# A nanobody on the helices and loops of DinB

The surface our nanobody covers has two parts: a helical face mixing hydrophobic and charged side chains, and a winding stretch beside it with backbone groups free for hydrogen bonding. It belongs to the putative damage-inducible protein DinB from Rhodobacterales.

Here is the target: MITGAYAREMARYSRWENSQLKGFLKALPDEELTRNQGAFFGSIMGTANHLLWGDWIWISRFDKGPGPGGGIPESVSICAGLSDWLSLRDTIDDRITRWSETLGDDELTGPFSWYSAAKEEEVTKPYAQCIIHMFNHQTHHRGQLHQMLTEAGSDAPVSDLVFLPEDF

And the starting nanobody: QVKLQESGGGLVQPGGSLRLSCASSVPISSFYKMGWYRQAPGKQRELVAGIYRYGEIIYADSVKGRFTISRDDAKNTVFLQMNSLTTEDTAVYYCNARVLRPGGAEDYWGQGTQVTVSS

Backbone model:
């Protein structure tokens, strides 16, 4: 079980992590961003695209706004390059923040339904579980990106949530 | 064969406006994303604005509030309304269309249209 305060804290954490990630990605040459490192989604850019796609599809369900379309195979290509990713990342972070600010505790005990293109039907799950899943998915792929940045000779974001700045 | 044709560029004074058009030889509903990029002399090509198939719109920070991207599916055309232009907006502007494939993507580019902001 979660609260609206949990969702707001995780949205702040997500913004903090993405802000750091942007800095490290900007410092790498384009050929390093696109080099196939053998990761599940290949490259740093592919993994960053997939991370963003996951946030985009879930926020589109939660706020009923525009979604990414396509599925997991297409997710690695949603942004053509870093400048696109930076702009879209900001847009999706703003949507997640706005959504978290309107989220009330009473609705978090109930169901959540969305149309699953993969199943070609409506799917219903606990709302709290869907929200936990979106943030857990972020953490999983930021872990991959941390390793990929290190392999490329870069530093990586501080991931310890307890160091989230009060004013982020 | 996908062909993109930009029009509407030209010379304009600071503070002025221009509207760029990009006509597509195929229905624009078939593209995942259409967008405008620009390249000033000696600089890398950069995103200006993008519009995704299902409605999400993105802008570069340098143009937010001044530029508006839009599309007209019946005319197979995407537009960029550029207001409050400054000399820093001087560049060749390129139309782009992106088609997604499993595990990849295909990009189509127009030949570009020059925008010059000068007294």
């Amino acid at each position: 079980m979660i609260t609206g305060a949990y969702a707001r804290e995780m949205a702040r954490y997500s913004r903090w992590e993405n802000s750091q990630l942007k800095g490290f990605l900007k410092a790498l040459p384009d050929e390093e961003l696109t080099r196939n490192q053998g990761a599940f989604f290949g490259s740093i850019m592919g993994t960053a695209n997939h991370l963003l796609w996951g946030d985009w599809i879930w926020i589109s369900r939660f706020d009923k706004g525009p979604g990414p379309g396509g599925g997991i195979p297409e997710s690695v290509s949603i942004c053509a390059g870093l400048s696109d990713w930076l702009s879209l990342r900001d847009t999706i972070d703003d949507r997640i923040t706005r959504w978290s600010e309107t989220l009330g505790d009473d609705e978090l005990t109930g169901p959540f339904s969305w149309y699953s293109a993969a199943k070609e039907e409506e799917v219903t799950k606990p709302y709290a579980q869907c929200i936990i899943h979106m943030f857990n998915h972020q953490t999983h792929h930021r872990g991959q990106l941390h390793q990929m940045l290190t392999e490329a000779g870069s530093d990586a974001p501080v991931s310890d949530l307890v160091f989230l700045p009060e004013d982020f | 064969q996908v062909k993109l044709q930009e029009s509407g560029g030209g010379l304009v004074q600071p503070g002025g406006s221009l509207r760029l058009s990009c006509a597509s030889s195929v229905p624009i509903s078939s593209f995942y994303k259409m967008g405008w990029y620009r390249q000033a002399p000696g600089k890398q090509r950069e995103l200006v604005a993008g519009i995704y198939r299902y409605g999400e719109i993105i802008y570069a920070d340098s143009v937010k509030g001044r530029f508006t991207i839009s599309r007209d599916d019946a005319k197979n055309t995407v537009f960029l309304q550029m207001n409050s232009l400054t000399t820093e907006d001087t560049a060749v502007y390129y139309c782009n269309a992106r088609v997604l494939r499993p595990g990849g993507a295909e990009d189509y580019w127009g030949q570009g249209t020059q925008v010059t902001v000068s007294s």

Every structure and outcome we discuss is a computer prediction, untested by experiment. Numbering runs sequentially along each chain, with no antibody scheme. Each round mutates the best nanobody so far, which we call the reference.

## 1. Tyr52 to Phe

We begin in CDR2, where Tyr52 rests against target Trp56 and Leu88 and hydrogen-bonds to the Ile78 backbone. Phe is predicted to impair binding. The ring keeps its packing, but the bond disappears, and binder Tyr32 stops packing against target Pro68. The hydroxyl probably helps seat this design.

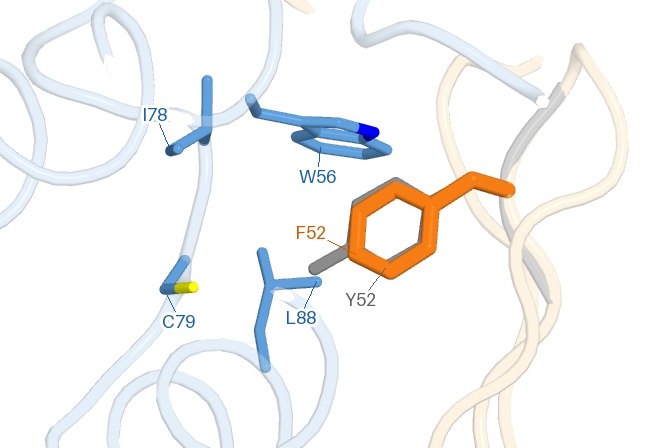
Tyr52 to Phe, with the old side chain gray, the new one orange, and target Trp56, Ile78 and Leu88 blue. The close-ups each come from a single predicted structure, whose polar contacts are dashed; the text goes by what most predictions agree on, which may be fewer bonds.

## 2. Glu56 to Leu

Glu56 touches target Trp56 and Thr91 and forms a salt bridge with Arg95. With Leu, the nanobody is predicted to bind more weakly. Only the Trp56 contact survives, and binder Tyr52 loses target Leu88, so lost charge pairing and looser packing may both contribute.

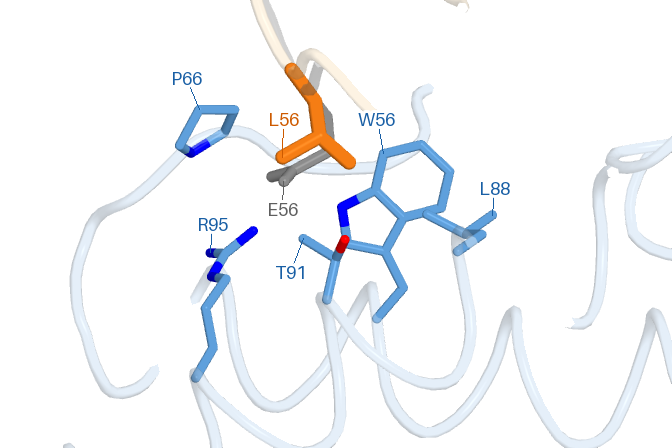
Glu56 to Leu beside target Trp56, Thr91 and Arg95.

## 3. Arg98 to Met

In CDR3, Arg98 hydrogen-bonds to the target's Ser77 backbone and leans on Ala80. Met is expected to reduce affinity sharply. No reliable complex emerges, perhaps because a methionine side chain cannot donate that bond.

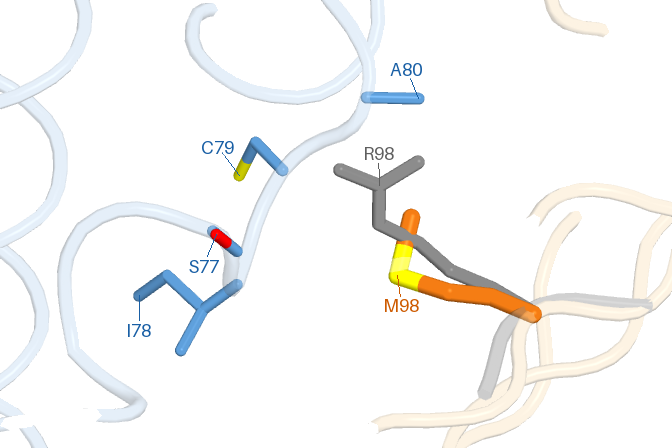
Arg98 to Met, overlaid on the reference pose, near target Ser77 and Ala80.

## 4. Ile58 to Leu

Ile58 of CDR2 lies against Ser87 and Leu88 on the target helix. Its isomer is predicted to impair binding. Leu reaches only Leu88, suggesting that the position of the branch matters.

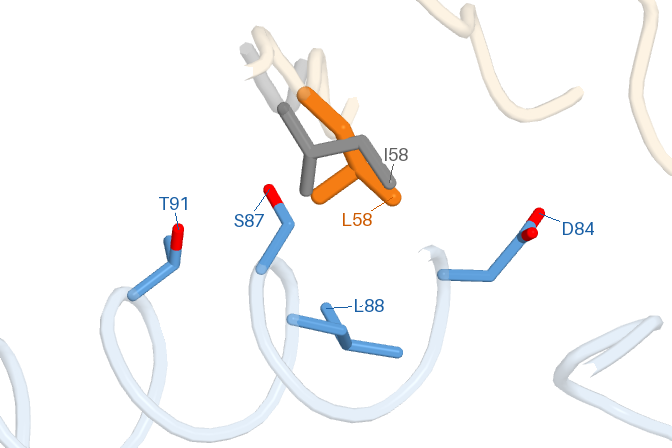
Ile58 to Leu beside target Ser87 and Leu88.

## 5. Arg98 to Glu

Now we reverse the charge facing target Ser77 and Ala80. The variant is predicted to bind far more weakly, and its placement is uncertain. A carboxylate cannot donate a hydrogen bond to a backbone carbonyl, which may be why.

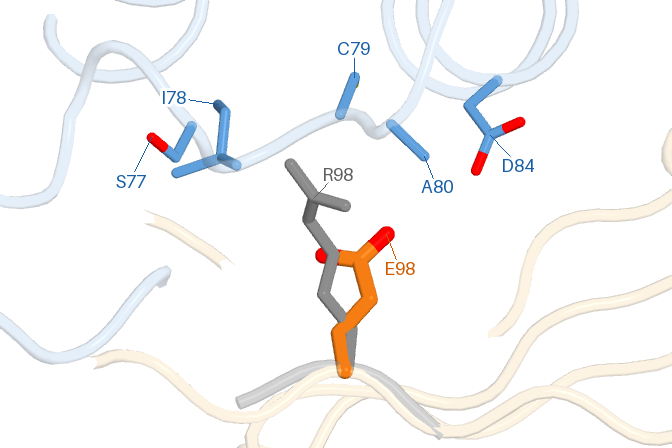
Arg98 to Glu, overlaid on the reference pose, near target Ser77, Ala80 and Asp84.

## 6. Val99 to Leu and Asp107 to Asn

Neither CDR3 residue makes steady contact with the target. Together, the mutations are expected to reduce affinity greatly, leaving no dependable pose. Contacts do not explain this, though the loop's shape might change.

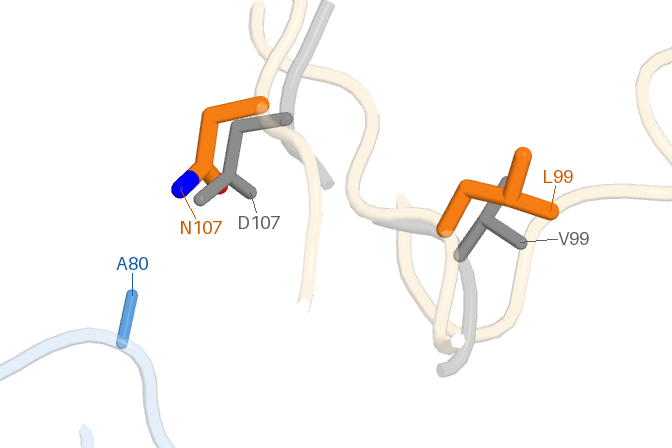
Val99 to Leu and Asp107 to Asn, with target Ala80.

## 7. Tyr52 to Leu, Arg101 to Lys, Pro102 to Arg and Gly103 to Val

Tyr52 engages target Trp56, Ile78 and Leu88. In CDR3, Arg101 and Pro102 graze target Pro73 and Glu74, while binder Gly103 bonds to that proline, backbone to backbone. This set is predicted to impair binding severely. The nanobody cannot be placed reliably; losing the ring or the flexible glycine could be responsible, but we cannot separate the four.

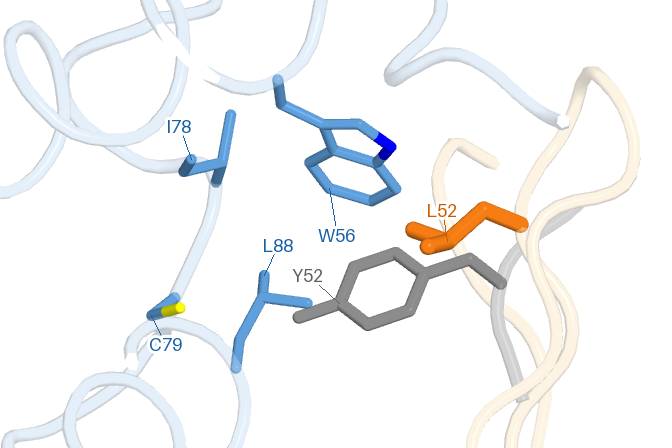
Tyr52 to Leu among target Trp56, Ile78 and Leu88.

## 8. Tyr52 to Arg

Here a flexible cation replaces the ring lying against target Trp56 and Leu88. Much weaker binding is predicted, with no trustworthy pose. This hydrophobic patch probably prefers an aromatic partner.

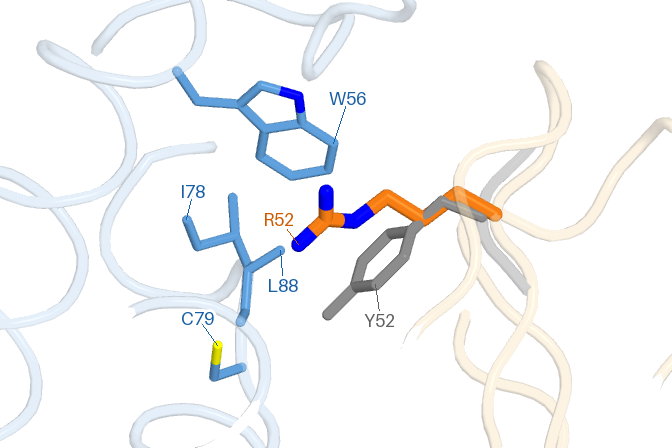
Tyr52 to Arg, overlaid on the reference pose, near target Trp56 and Leu88.

## 9. Pro102 to Trp

Pro102 only brushes target Pro73 and Glu74. Trp is expected to reduce affinity substantially. It finds no lasting contact, and binder Gly103 loses its backbone bond to target Pro73, so the bulky ring may distort the turn.

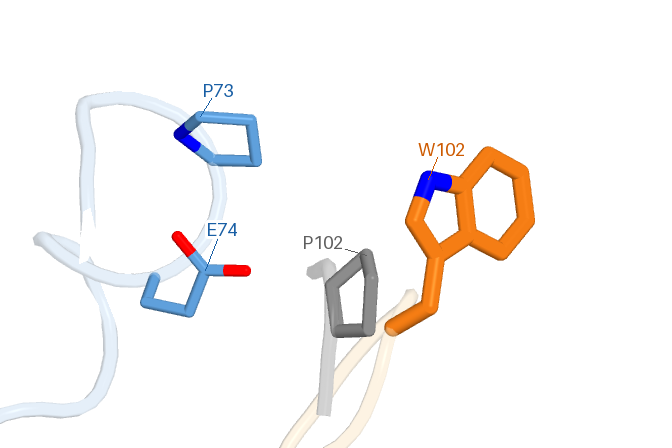
Pro102 to Trp, with target Pro73 and Glu74.

## 10. Arg101 to Phe

Next door, Arg101 also skims target Pro73 and Glu74. Phe is predicted to improve binding, and this variant becomes the reference. The ring itself hardly meets target Glu74, but binder Leu100 now packs against target Ile78, and binder Pro102 against target Pro73. The benefit may be indirect, through how CDR3 settles.

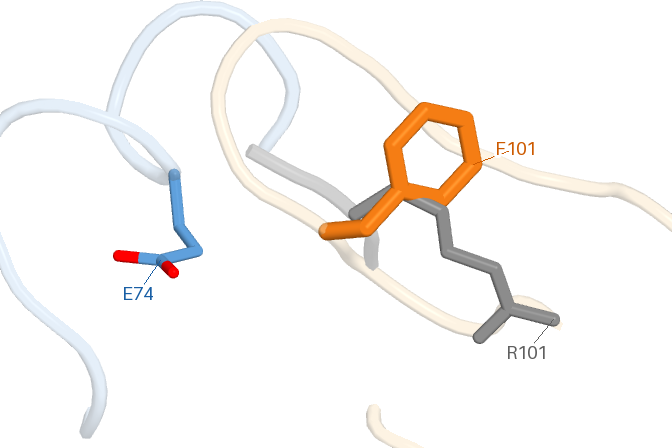
Arg101 to Phe near target Glu74.

## 11. Pro102 to Arg

Pro102 now rests on target Pro73. With Arg, the nanobody is predicted to bind more tightly, and we carry the mutation forward. Arg has no steady partner, and binder Leu100 loses target Ile78, so the contacts leave this gain unexplained.

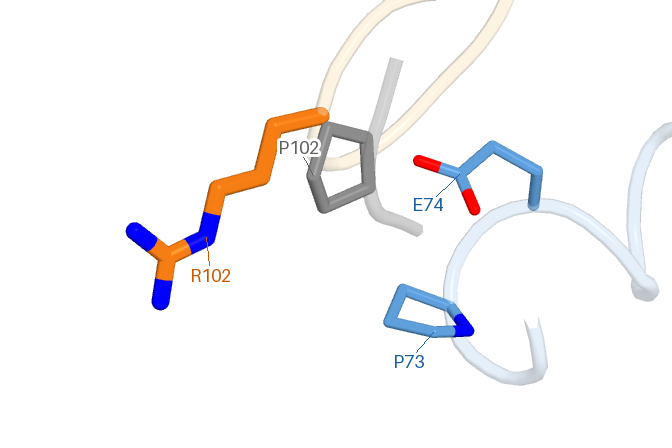
Pro102 to Arg, with target Pro73 and Glu74.

## 12. Arg98 to Leu

Arg98 still holds the target's Ser77 backbone and touches Ala80. Leu is predicted to impair binding heavily. No convincing complex forms, again consistent with a need for a hydrogen-bond donor.

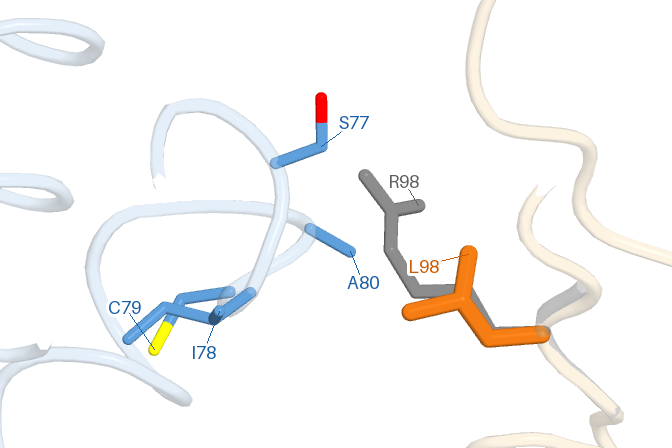
Arg98 to Leu, overlaid on the reference pose, near target Ser77 and Ala80.

## 13. Tyr54 to Glu and Glu56 to Leu

In CDR2, Tyr54 touches target Gly69, while Glu56 meets target Trp56, Thr91 and Arg95. The pair is expected to enhance affinity, and both enter the reference. Glu54 keeps target Gly69; Leu56 keeps target Trp56 and Thr91 without the salt bridge. Remember that Leu alone lost Thr91 in round 2. Its fit seems to depend on context, whether Glu54 or the intervening CDR3 mutations.

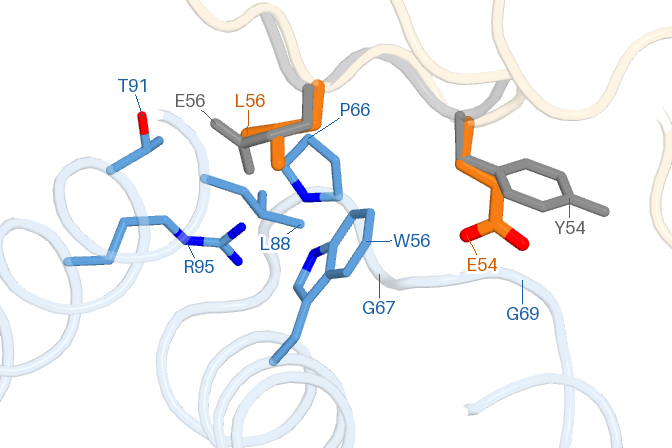
Tyr54 to Glu and Glu56 to Leu, with target Trp56, Gly69, Thr91 and Arg95.

## 14. Arg98 to Tyr

A phenol now replaces the arginine contacting target Ser77 and Ala80. This variant is predicted to bind far more weakly. Tyr preserves both contacts, yet binder Tyr32 loses its packing against target Pro68, and binder Tyr52 its bond to target Ile78. Accommodating the rigid ring may shift the other loops.

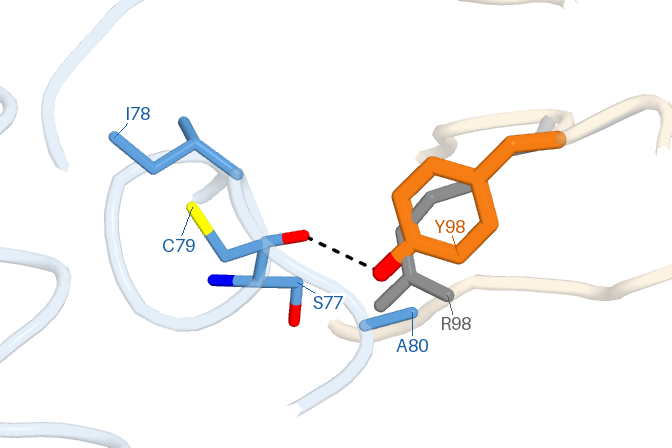
Arg98 to Tyr beside target Ser77 and Ala80.

## 15. Tyr32 to Arg, Arg53 to Lys, Glu54 to Leu and Gly104 to Gln

Tyr32 of CDR1 bonds to the target's Pro68 backbone and packs against Pro68 and Ile78. Binder Glu54 touches target Gly69, while binder Arg53 and Gly104 graze target Gly69 and Ser77, respectively. The combination is expected to reduce affinity steeply. Its pose is unreliable; the missing tyrosine is a plausible cause, but is not isolated.

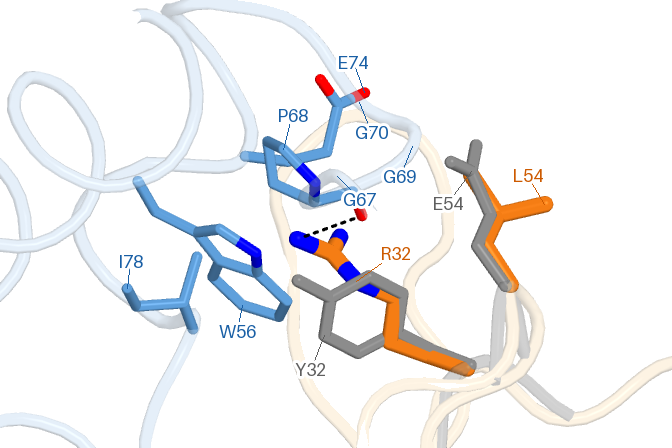
Tyr32 to Arg and Glu54 to Leu, with target Pro68, Gly69 and Ile78.

## 16. Tyr32 to Phe, Tyr52 to Arg, Glu54 to Asp and Tyr59 to Gln

Tyr32 and Tyr52 bond to the target backbone at Pro68 and Ile78. Binder Glu54 meets target Gly69, and the backbone of binder Tyr59 bonds to target Ser87. These mutations are predicted to impair binding greatly, with no credible pose. Arg52 was damaging alone and might suffice to explain it.

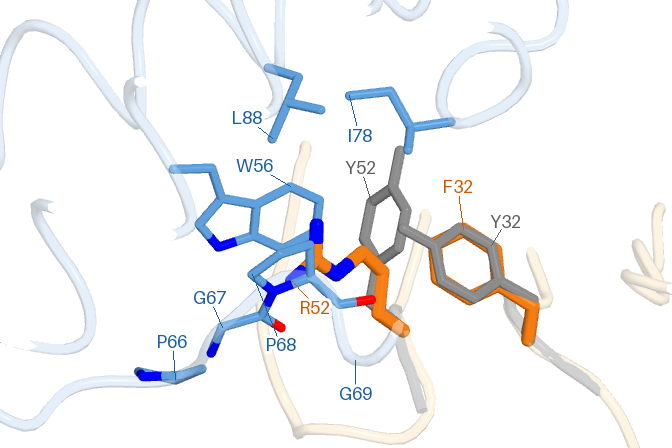
Tyr32 to Phe and Tyr52 to Arg, overlaid on the reference pose, near target Trp56, Pro68 and Ile78.

## 17. Ile57 to Glu, Arg98 to Tyr, Ala105 to Gly and Asp107 to Asn

Arg98 holds target Ser77 and Ala80; binder Ile57, Ala105 and Asp107 only brush target Thr91, Ser77 and Ala80, respectively. Tighter binding is predicted, and all four join the reference. Tyr98 keeps the arginine's contacts, and the other three remain peripheral. Binder Leu100 regains target Ile78, and the binder's Gly104 backbone bonds to target Ser77, although binder Tyr52 loses its hydrogen bond. Since Tyr98 alone hurt the same reference, one or more companions apparently help accommodate it.

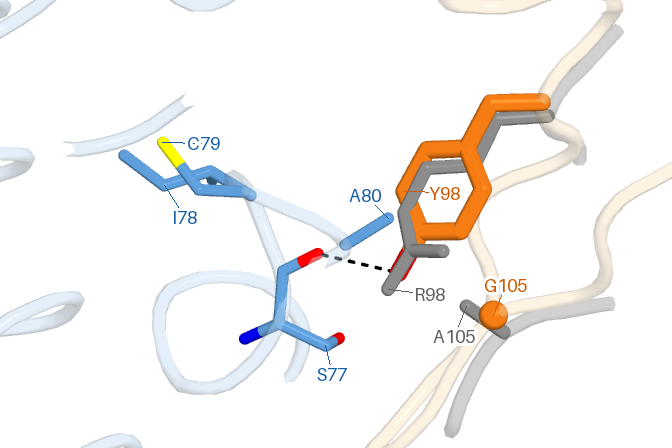
Arg98 to Tyr and Ala105 to Gly, with target Ser77, Ile78 and Ala80.

## 18. Gly104 to Leu

Gly104 bonds through its backbone to target Ser77. Leu is expected to leave affinity about unchanged, so the reference stays. Leu104 makes no steady contact, and binder Arg102 slips off target Pro73. However, binder Tyr52, Arg102 and Gly103 gain hydrogen bonds to target Ile78, Glu74 and Ser77, respectively, which may offset the losses.

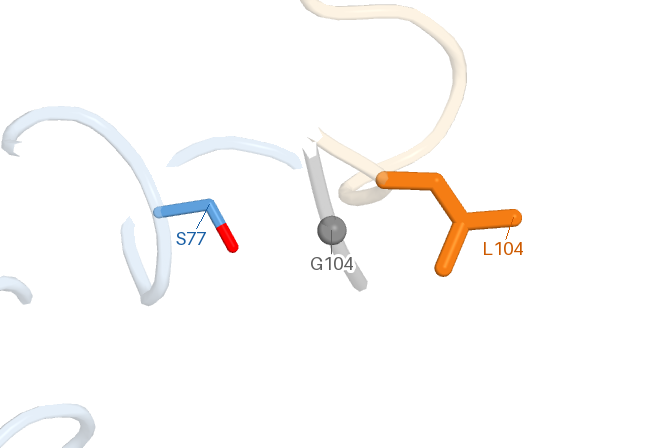
Gly104 to Leu near target Ser77.

## What this surface wants

The best design comes from round 17 and is predicted to bind far more tightly than the start, with a confidently modelled interface. It carries Glu54, Leu56, Glu57, Tyr98, Phe101, Arg102, Gly105 and Asn107.

Its sequence is: QVKLQESGGGLVQPGGSLRLSCASSVPISSFYKMGWYRQAPGKQRELVAGIYREGLEIYADSVKGRFTISRDDAKNTVFLQMNSLTTEDTAVYYCNAYVLFRGGGENYWGQGTQVTVSS

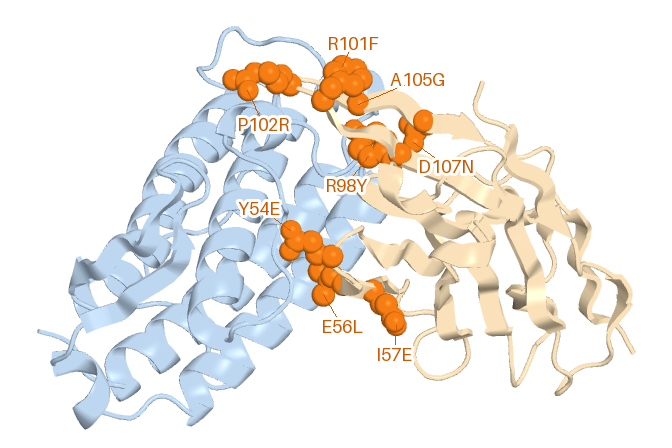
The final complex, with the target pale blue, the binder pale orange and mutated side chains as orange spheres.

On the hydrophobic face, around target Trp56 and Leu88, the predictions favor binder Tyr52 and Ile58, with Leu56 succeeding in the company of Glu54. Binder Lys33 and Tyr37 engage target Asp84, though neither is varied here.

Along the winding stretch, they favor partners for the target backbone: binder Tyr32 for Pro68, binder Gly103 for Pro73, and a long hydrogen-bond donor at binder position 98 for Ser77. Arg serves there, and Tyr does so only with accompanying mutations. Binder Phe101 and Arg102 help despite little direct contact.

The predictions argue against aliphatic or acidic side chains at binder position 98, Phe or Arg at 52, Leu at 58 and Trp at 102. They also caution us against dismissing a mutation after seeing it in only one setting.